How do you cover a surface that is both greasy and charged? This site on an aminoglycoside phosphotransferase domain-containing protein from Aspergillus puts exposed leucines, isoleucine and valine beside several glutamates. A binder has to bury the hydrocarbon without stripping water from charges it cannot pair. The structures and binding effects described here are all computational predictions, with no experimental measurements behind them.

Target: MKPWLTPQNRKDIDRRLGVLAQNIGQHVSDSFGTLEQVASGAGRRSWREAFVILFESILRDSEDVFVNLPYAEIRHQLSRLSPALEEITSPQLVVIDFGHPTQVLVDPESKKLSGVVDLGKTLWGDIYMAEMFEEPSSSMLDGFGQSRIVGSEMERIRQLLYVLLS

Starting nanobody (VHH): QVQLVESGGGLVQAGGSLRLSCAASGSISSIFRMGWYRQAPGKQRELVATIRFRGRIRYADSVKGRFTISRDNAKNTVYLQMNSLKPEDTAVYYCRHLMFEDGDLAEYWGQGTQVTVSS

Predicted starting complex, target first:
């Protein structure tokens, strides 16, 4: 965020980001997966399946370049915890890194959100996977239209899986 | 049992610097997210900085450019270098880690270390 913004300016920007995130999430698809996978007919009907495919791809890439990770333990936890992903039944458009300060444009005259750029990490999945939902501000939640993000044990488990992915 | 031990807090004048450390000990397999949080009197606990297993770093807007998170994975230790300290940085600083213990993903908190910045 720009250092010349007041606390109220920051709250207003956060609220507008929340509204924009809600509007993005109104777009739905027939299946889960990356934009390319869904467009090519390779999307999955289950968020659990799509997430596991994405996760395994990342683990394999890490193995191929010899990143030292406890791969067996990670795969075990993914298998054990992934049933929590089955509650997500609607493939919604999500921008994973939405609202990151490097993407946010602010008009220096009005002190208002003027745009968002560089929206490259996008998929059809769980809208709460977006980075903005890790410890979101109250103003952002107001704009999004939710009173809270985590209300169940299954949502907490999903958030842990999303942290483990990134 | 896993224990997180913070050190490096203290009293410092505005404009000064401190370096916090958080060492994890016990039966530890992997730490997937290391983080620093703080709580000022009468306020909610807030994120200061995190570093995820694959290296992604996140800072609170209020500390960007002044604080630097780093880690030493061989020692299971995370650091917070705090420069250009301001009175509003006064708080108890906690480390918080996401790790496996006994086959479960769990989050652990340290006991906290006081940082006081005088004007």
């Amino acid at each position: 965020m720009k250092p010349w913004l007041t606390p109220q300016n920051r709250k207003d920007i956060d609220r507008r980001l929340g509204v924009l995130a809600q509007n993005i999430g109104q777009h739905v698809s027939d299946s889960f997966g990356t934009l390319e996978q869904v467009a090519s007919g390779a999307g999955r009907r289950s968020w659990r399946e799509a997430f596991v495919i994405l996760f395994e791809s990342i683990l394999r890439d890490s193995e191929d370049v010899f990143v030292n990770l406890p791969y067996a333990e990670i795969r075990h936890q993914l298998s054990r915890l992934s049933p929590a992903l089955e509650e997500i039944t609607s493939p919604q458009l999500v921008v994973i890194d939405f609202g990151h300060p490097t993407q946010v444009l602010v008009d220096p005259e009005s002190k208002k959100l003027s745009g968002v750029v560089d929206l490259g990490k996008t998929l059809w999945g769980d809208i709460y996977m977006a980075e903005m939902f890790e410890e979101p501000s109250s103003s952002m939640l107001d704009g999004f239209g939710q009173s809270r993000i985590v209300g169940s044990e299954m949502e907490r488990i999903r958030q842990l899986l999303y942290v483990l992915l990134s | 049992q896993v224990q997180l031990v913070e050190s490096g807090g203290g009293l410092v004048q505005a404009g000064g610097s401190l370096r916090l450390s958080c060492a994890a000990s016990g039966s530890i397999s992997s730490i997937f997210r290391m983080g620093w949080y703080r709580q000022a009197p009468g306020k909610q606990r807030e994120l200061v900085a995190t570093i995820r297993f694959r290296g992604r770093i996140r800072y609170a807007d209020s500390v960007k450019g002044r604080f630097t998170i780093s880690r030493d994975n061989a020692k299971n230790t995370v650091y917070l270098q705090m420069n250009s300290l301001k009175p509003e940085d006064t708080a108890v600083y906690y480390c918080r880690h996401l790790m496996f213990e006994d086959g479960d993903l769990a989050e652990y908190w340290g006991q906290g270390t006081q940082v006081t910045v005088s004007s």

Numbering runs sequentially along each chain rather than by an antibody scheme. Substitutions are always in the binder, and each mutant is built on the running best and compared with it.

## Mutant 1: R56L

R56L, in CDR2, is predicted to bind more weakly. Binder Arg56 forms a salt bridge with target Glu131, while also sitting near the like-charged target Lys121. Leucine removes both interactions, and the mutant has no reliable placement. The bridge is probably worth more than the repulsion costs.

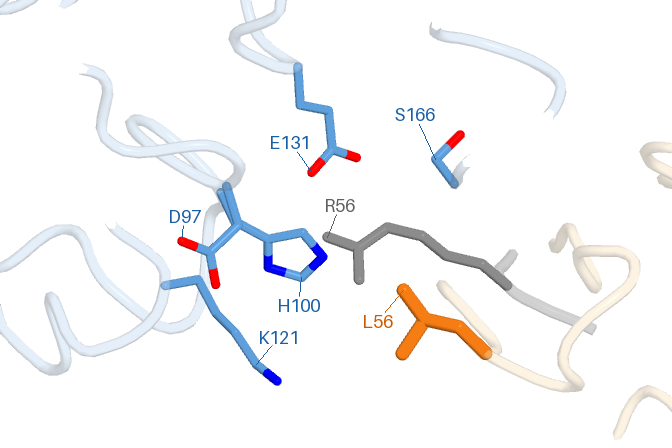
R56L near target Glu131 and Lys121, with the old side chain gray, the new one orange and target residues blue. These views use one predicted model apiece and draw its polar contacts as dashes; the text goes by what most predictions agree on, which may be fewer bonds.

## Mutant 2: R58N and R96Y

With R58N in CDR2 and R96Y in CDR3, the nanobody is predicted to bind much more weakly. Binder Arg58 engages target Glu134 through a salt bridge and a backbone hydrogen bond, while binder Arg96 pairs with target Glu135. Neutralizing both plausibly leaves these adjacent acids short of partners, though no dependable pose emerges to show it.

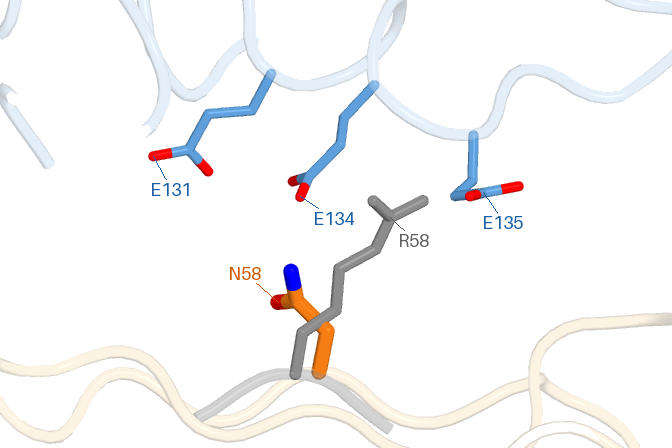
R58N with target Glu131, Glu134 and Glu135.

## Mutant 3: R58Y

R58Y alone is predicted to bind more weakly. Tyrosine can donate a hydrogen bond but cannot replace arginine's charge beside target Glu134. The binding geometry becomes uncertain even with binder Arg96 intact, suggesting that Arg58 matters in its own right.

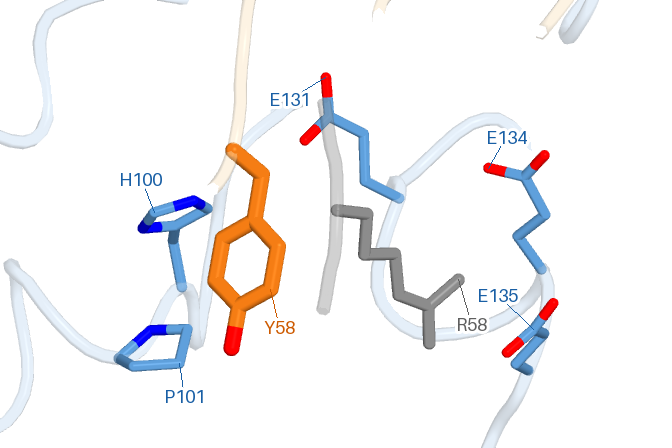
R58Y with target Glu131, Glu134 and Glu135.

## Mutant 4: G103S and D104Q

The CDR3 pair G103S and D104Q is predicted to bind about as tightly as before, so the running best stays. Binder Ser103 keeps glycine's backbone hydrogen bond to target Gln77. Binder Asp104 only grazes target Gln77 and Arg80, and glutamine just brushes Gln77. With the main interaction belonging to the backbone, these side chains seem to change little.

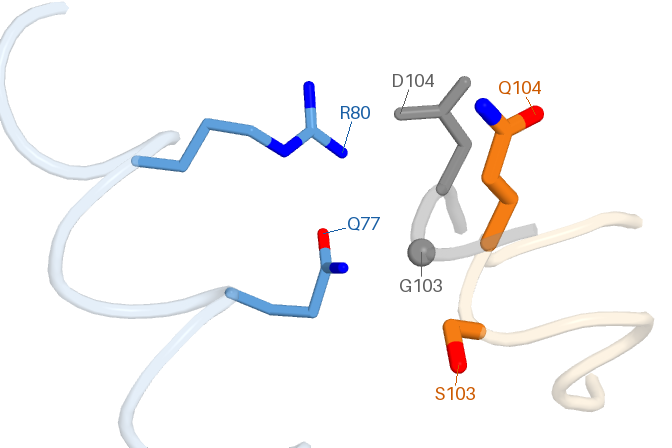
G103S and D104Q beside target Gln77 and Arg80.

## Mutant 5: S29D and G103T

Combining S29D in CDR1 with G103T gives a mutant predicted to bind more weakly. Binder Ser29 hydrogen-bonds to target Glu73, so aspartate puts one acid near another. Branched threonine could also strain the binder backbone that meets target Gln77. Without a trustworthy pose, either explanation remains possible.

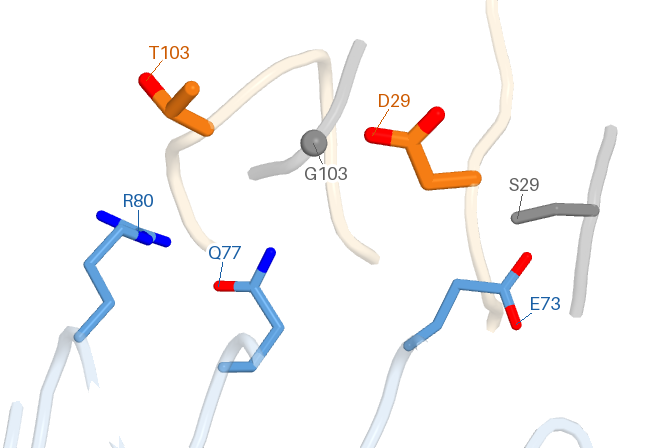
G103T and S29D with target Glu73, Gln77 and Arg80.

## Mutant 6: F32L and R58H

F32L in CDR1, together with R58H, is predicted to bind far more weakly. Binder Phe32 rests against target Pro70, Ile74 and Leu164, a hydrophobic patch that leucine may fill less completely. Histidine is shorter than arginine and mostly neutral, a poor stand-in beside target Glu134. The complex is unresolved, and the two effects cannot be separated.

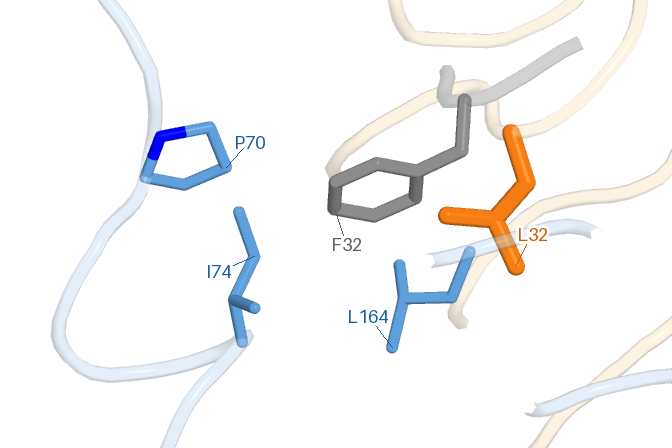
F32L against target Pro70, Ile74 and Leu164.

## Mutant 7: F53E and D104E

A mutant carrying F53E in CDR2 and D104E is predicted to bind much more weakly. Binder Phe53 covers target Leu69, where a carboxylate would pay to shed water with no charged partner. Lengthening the lightly engaged binder Asp104 looks milder, but no clear binding mode is available to check that.

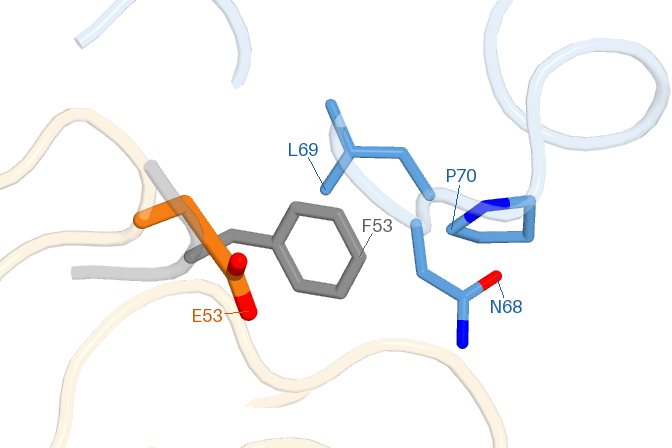
F53E beside target Asn68, Leu69 and Pro70.

## Mutant 8: F32G and R54Y

F32G with R54Y in CDR2 is predicted to bind more weakly. Glycine removes the binder ring that covers target Pro70, Ile74 and Leu164. Binder Arg54 lies against target Ile58 and hydrogen-bonds to the backbone of target Leu165, a reach that rigid tyrosine may not reproduce. The mutant's position is uncertain, and either substitution could be responsible.

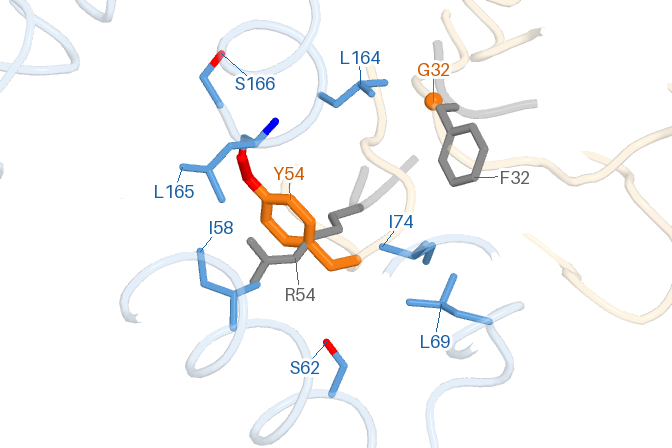
R54Y and F32G with target Ile58, Ile74, Leu164 and Leu165.

## Mutant 9: R54N and D104E

Pairing R54N with D104E yields a design predicted to bind far more weakly, with no settled pose. Asparagine is probably too short to match binder Arg54's contacts with target Ile58 and Leu165. However, D104E also appears in mutant 7 and cannot be assumed harmless.

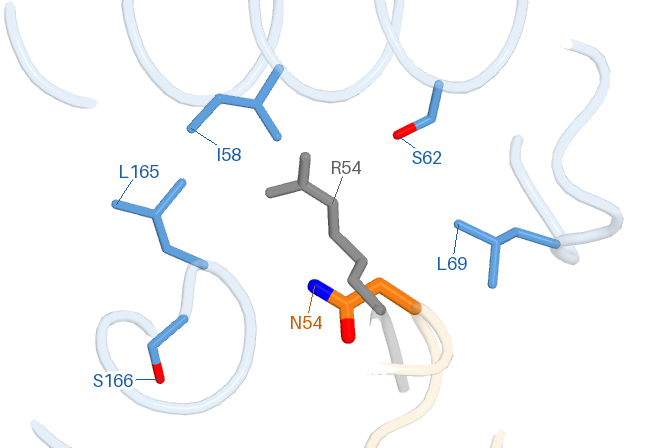
R54N near target Ile58, Ser62 and Leu165.

## Mutant 10: F32Y and R54I

The combination of F32Y and R54I is predicted to bind much more weakly. Tyrosine brings a hydroxyl to the hydrophobic patch around target Ile74, and isoleucine's side chain cannot hydrogen-bond to the backbone of target Leu165. Both are plausible costs, although the modelled arrangement is too uncertain to confirm them.

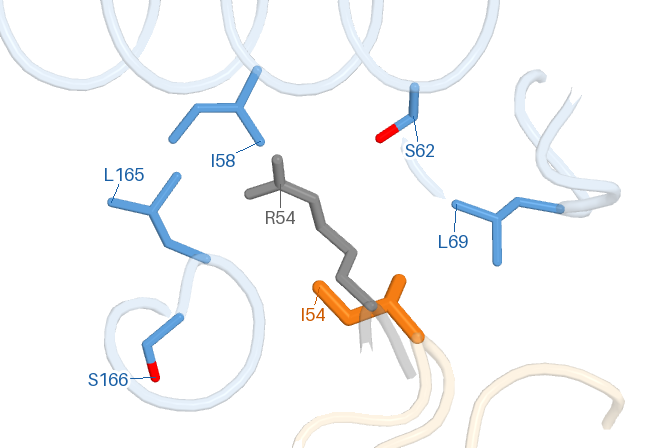
R54I near target Ile58, Ser62 and Leu165.

## Mutant 11: F53G

On its own, F53G is predicted to bind far more weakly, and the nanobody no longer docks convincingly. Glycine removes the ring lying on target Leu69 and may also loosen CDR2. This single substitution is good evidence that binder Phe53 helps support the interface.

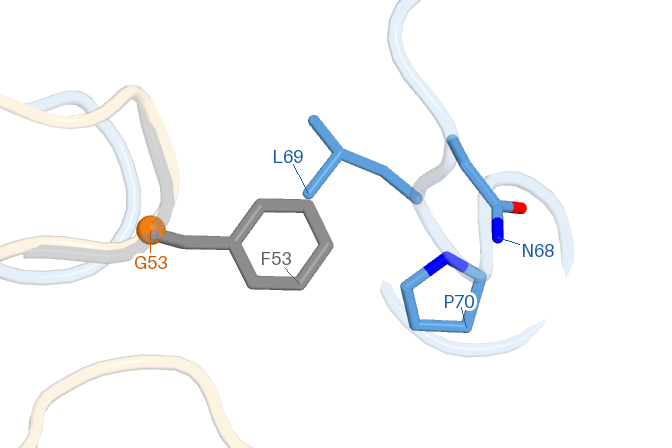
F53G beside target Asn68, Leu69 and Pro70.

## Mutant 12: G103A

G103A is predicted to bind more tightly and becomes the running best. The backbone hydrogen bond to target Gln77 survives. Elsewhere, binder Phe32 reaches target Leu69, binder Arg56 meets target His100, and binder Arg54 trades target Ile58 for a hydrogen bond to target Ser62. Alanine gains no contact itself. A small methyl may steady the loop, whereas serine and threonine, each tried alongside another substitution, also bring polarity and bulk.

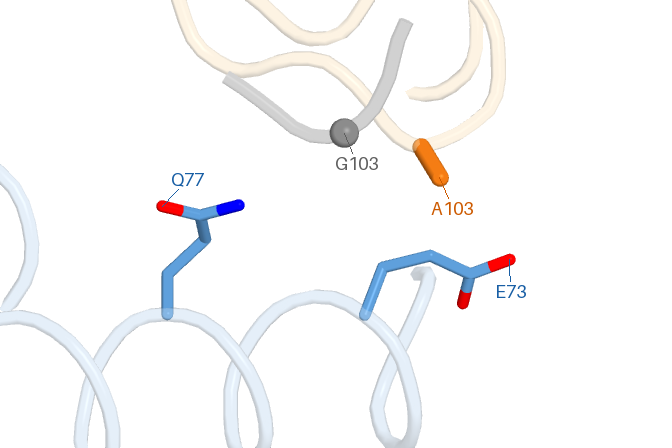
G103A beside target Glu73 and Gln77.

## Mutant 13: S30K and L105R

Adding S30K in CDR1 and L105R in CDR3 gives a design predicted to bind more weakly. Binder Ser30 touches target Pro70, whereas lysine lies against target Glu73. Binder Leu105 contacts target Gln77 and Leu164, but arginine finds no lasting partner. The pose shifts, and binder Phe32 leaves target Leu69 and Ile74 for Leu160. A new salt bridge from binder Arg33 to target Glu135 apparently cannot offset the disturbed hydrophobic contacts.

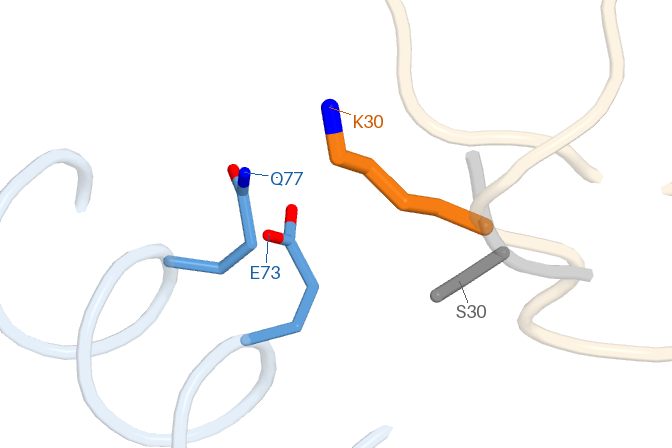
S30K near target Glu73 and Gln77, with the old binder laid onto the new pose.

## Mutant 14: R52H and R54Y

The CDR2 substitutions R52H and R54Y produce a mutant predicted to bind much more weakly. Binder Arg52 forms a salt bridge with target Glu134, touches target Val163 and hydrogen-bonds to target Ser166. Binder Arg54 bonds to target Ser62 and the Leu165 backbone. Two shorter-reaching or stiffer, largely uncharged rings probably cannot maintain this network, and no credible pose results.

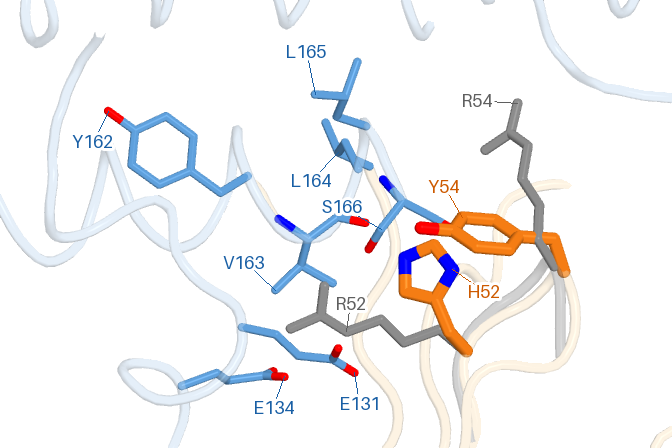
R52H and R54Y near target Glu134, Leu165 and Ser166, with the variant laid onto the earlier design's pose.

## Mutant 15: R52K and F100I

R52K with F100I in CDR3 is predicted to bind more tightly, and both are carried forward. Binder Lys52 keeps the salt bridge to target Glu134 and the hydrogen bond to Ser166, while binder Arg33 takes over contact with target Val163. Binder Ile100 still meets target Glu73, Ile74 and Gln77, but gives up Pro70. Each replacement preserves its position's basic chemistry, though the contacts do not explain the gain.

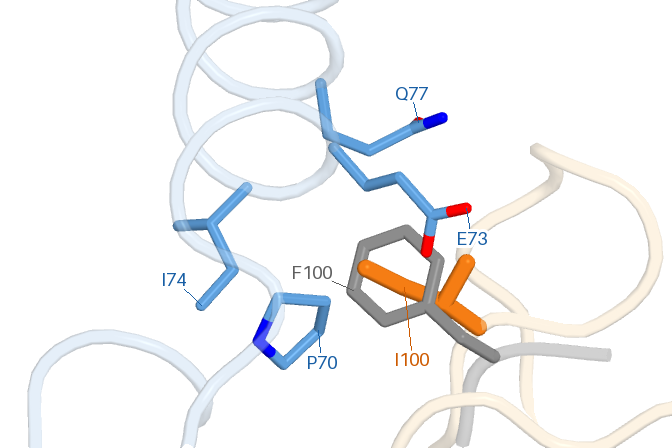
F100I against target Pro70, Glu73, Ile74 and Gln77.

## Mutant 16: L98I and A106G

With L98I and A106G in CDR3, the design is predicted to bind more tightly and takes over as the running best. Binder Leu98 currently touches only target Val163, while isoleucine also reaches Leu160. Binder Gly106 skims Leu160, where alanine had no stable contact, and binder Leu105 now meets it too. Better coverage of this exposed leucine may account for the pair's benefit. Farther away, binder Asp61 gains a salt bridge to target Arg10, and binder Arg54 loses its bond to the target Leu165 backbone.

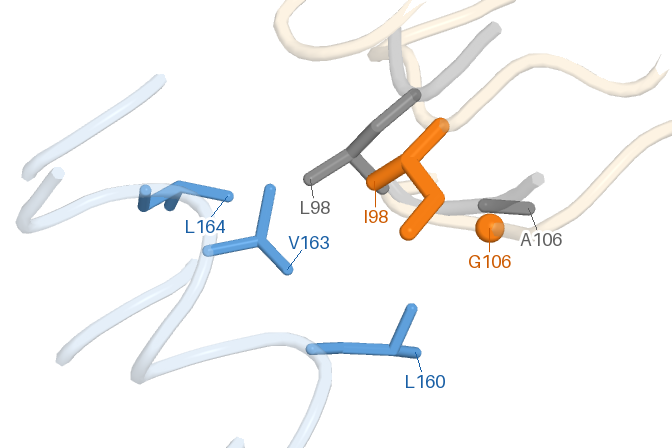
L98I and A106G beside target Leu160, Val163 and Leu164.

## Mutant 17: R54Y

R54Y, this time alone, is predicted to bind more weakly. Binder Arg54 hydrogen-bonds to target Ser62 and the Ser166 backbone, while tyrosine instead leans on target Val67. Binder Phe53 loses its own contact with Val67, and binder Arg56 loses a hydrogen bond to target His100. The ring seems to surrender polar anchors merely to occupy surface that its neighbor already covered.

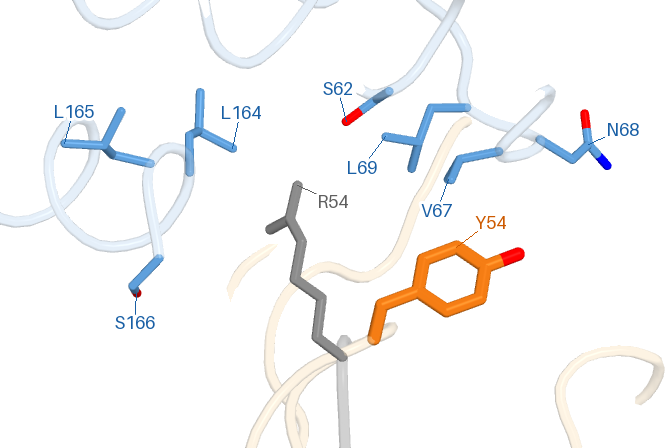
R54Y among target Ser62, Val67 and Ser166.

## Mutant 18: S30A and D104Y

S30A plus D104Y is predicted to bind more tightly, and both substitutions are kept. Binder Ala30 retains serine's contact with target Pro70, a nonpolar partner that suits a methyl. Binder Asp104 by now forms a salt bridge with target Arg80, and tyrosine lies against that arginine instead. An aromatic face can suit a guanidinium group and may outweigh an exposed ion pair, but neither substitution is tested alone.

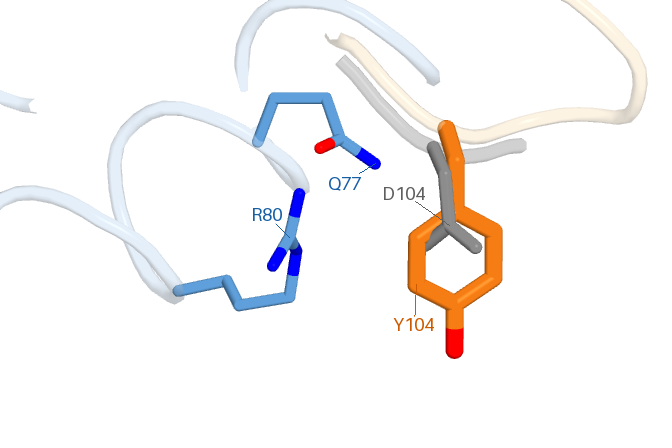
D104Y beside target Gln77 and Arg80.

## What the predictions favor

Mutant 18 is the best design overall and is predicted to bind much more tightly than the start, with a confidently modelled interface. It carries S30A, R52K, L98I, F100I, G103A, D104Y and A106G.

Final nanobody: QVQLVESGGGLVQAGGSLRLSCAASGSISAIFRMGWYRQAPGKQRELVATIKFRGRIRYADSVKGRFTISRDNAKNTVYLQMNSLKPEDTAVYYCRHIMIEDAYLGEYWGQGTQVTVSS

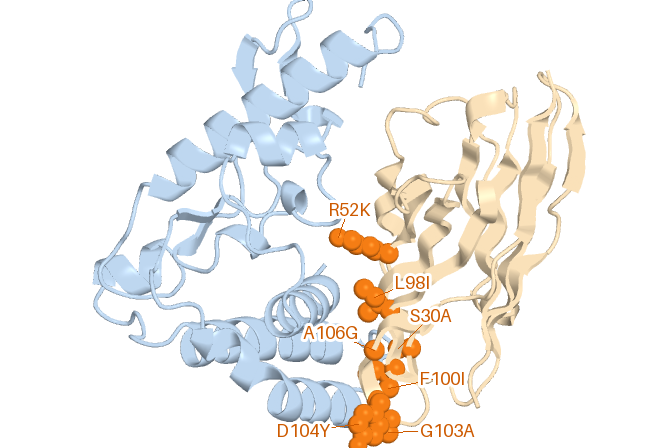
The final complex, with the target pale blue, the binder pale orange and side chains that differ from the start as orange spheres.

The predictions favor long, positive side chains facing the target's acids: binder Arg56 for Glu131, Lys52 and Arg33 for Glu134, and Arg96 and Arg33 for Glu135. Binder Arg58 and Arg54 add hydrogen bonds to target Glu134 and Ser62, respectively, and every mutant replacing either fares worse.

The hydrophobic surface calls for binder Phe53 over target Val67 and Leu69, Phe32 and Leu105 around target Leu164, Ile98 on target Leu160 and Val163, and Ile100 on target Ile74. At the edge, the models favor alanine at binder position 103, whose backbone bonds to target Gln77, and accommodate tyrosine at 104 against target Arg80.

Avoid neutralizing the binder's CDR2 charges or removing the Phe53 ring. On the less direct evidence of paired substitutions, also avoid altering binder Phe32, putting an acid beside target Glu73, or placing charges on the hydrophobic patch.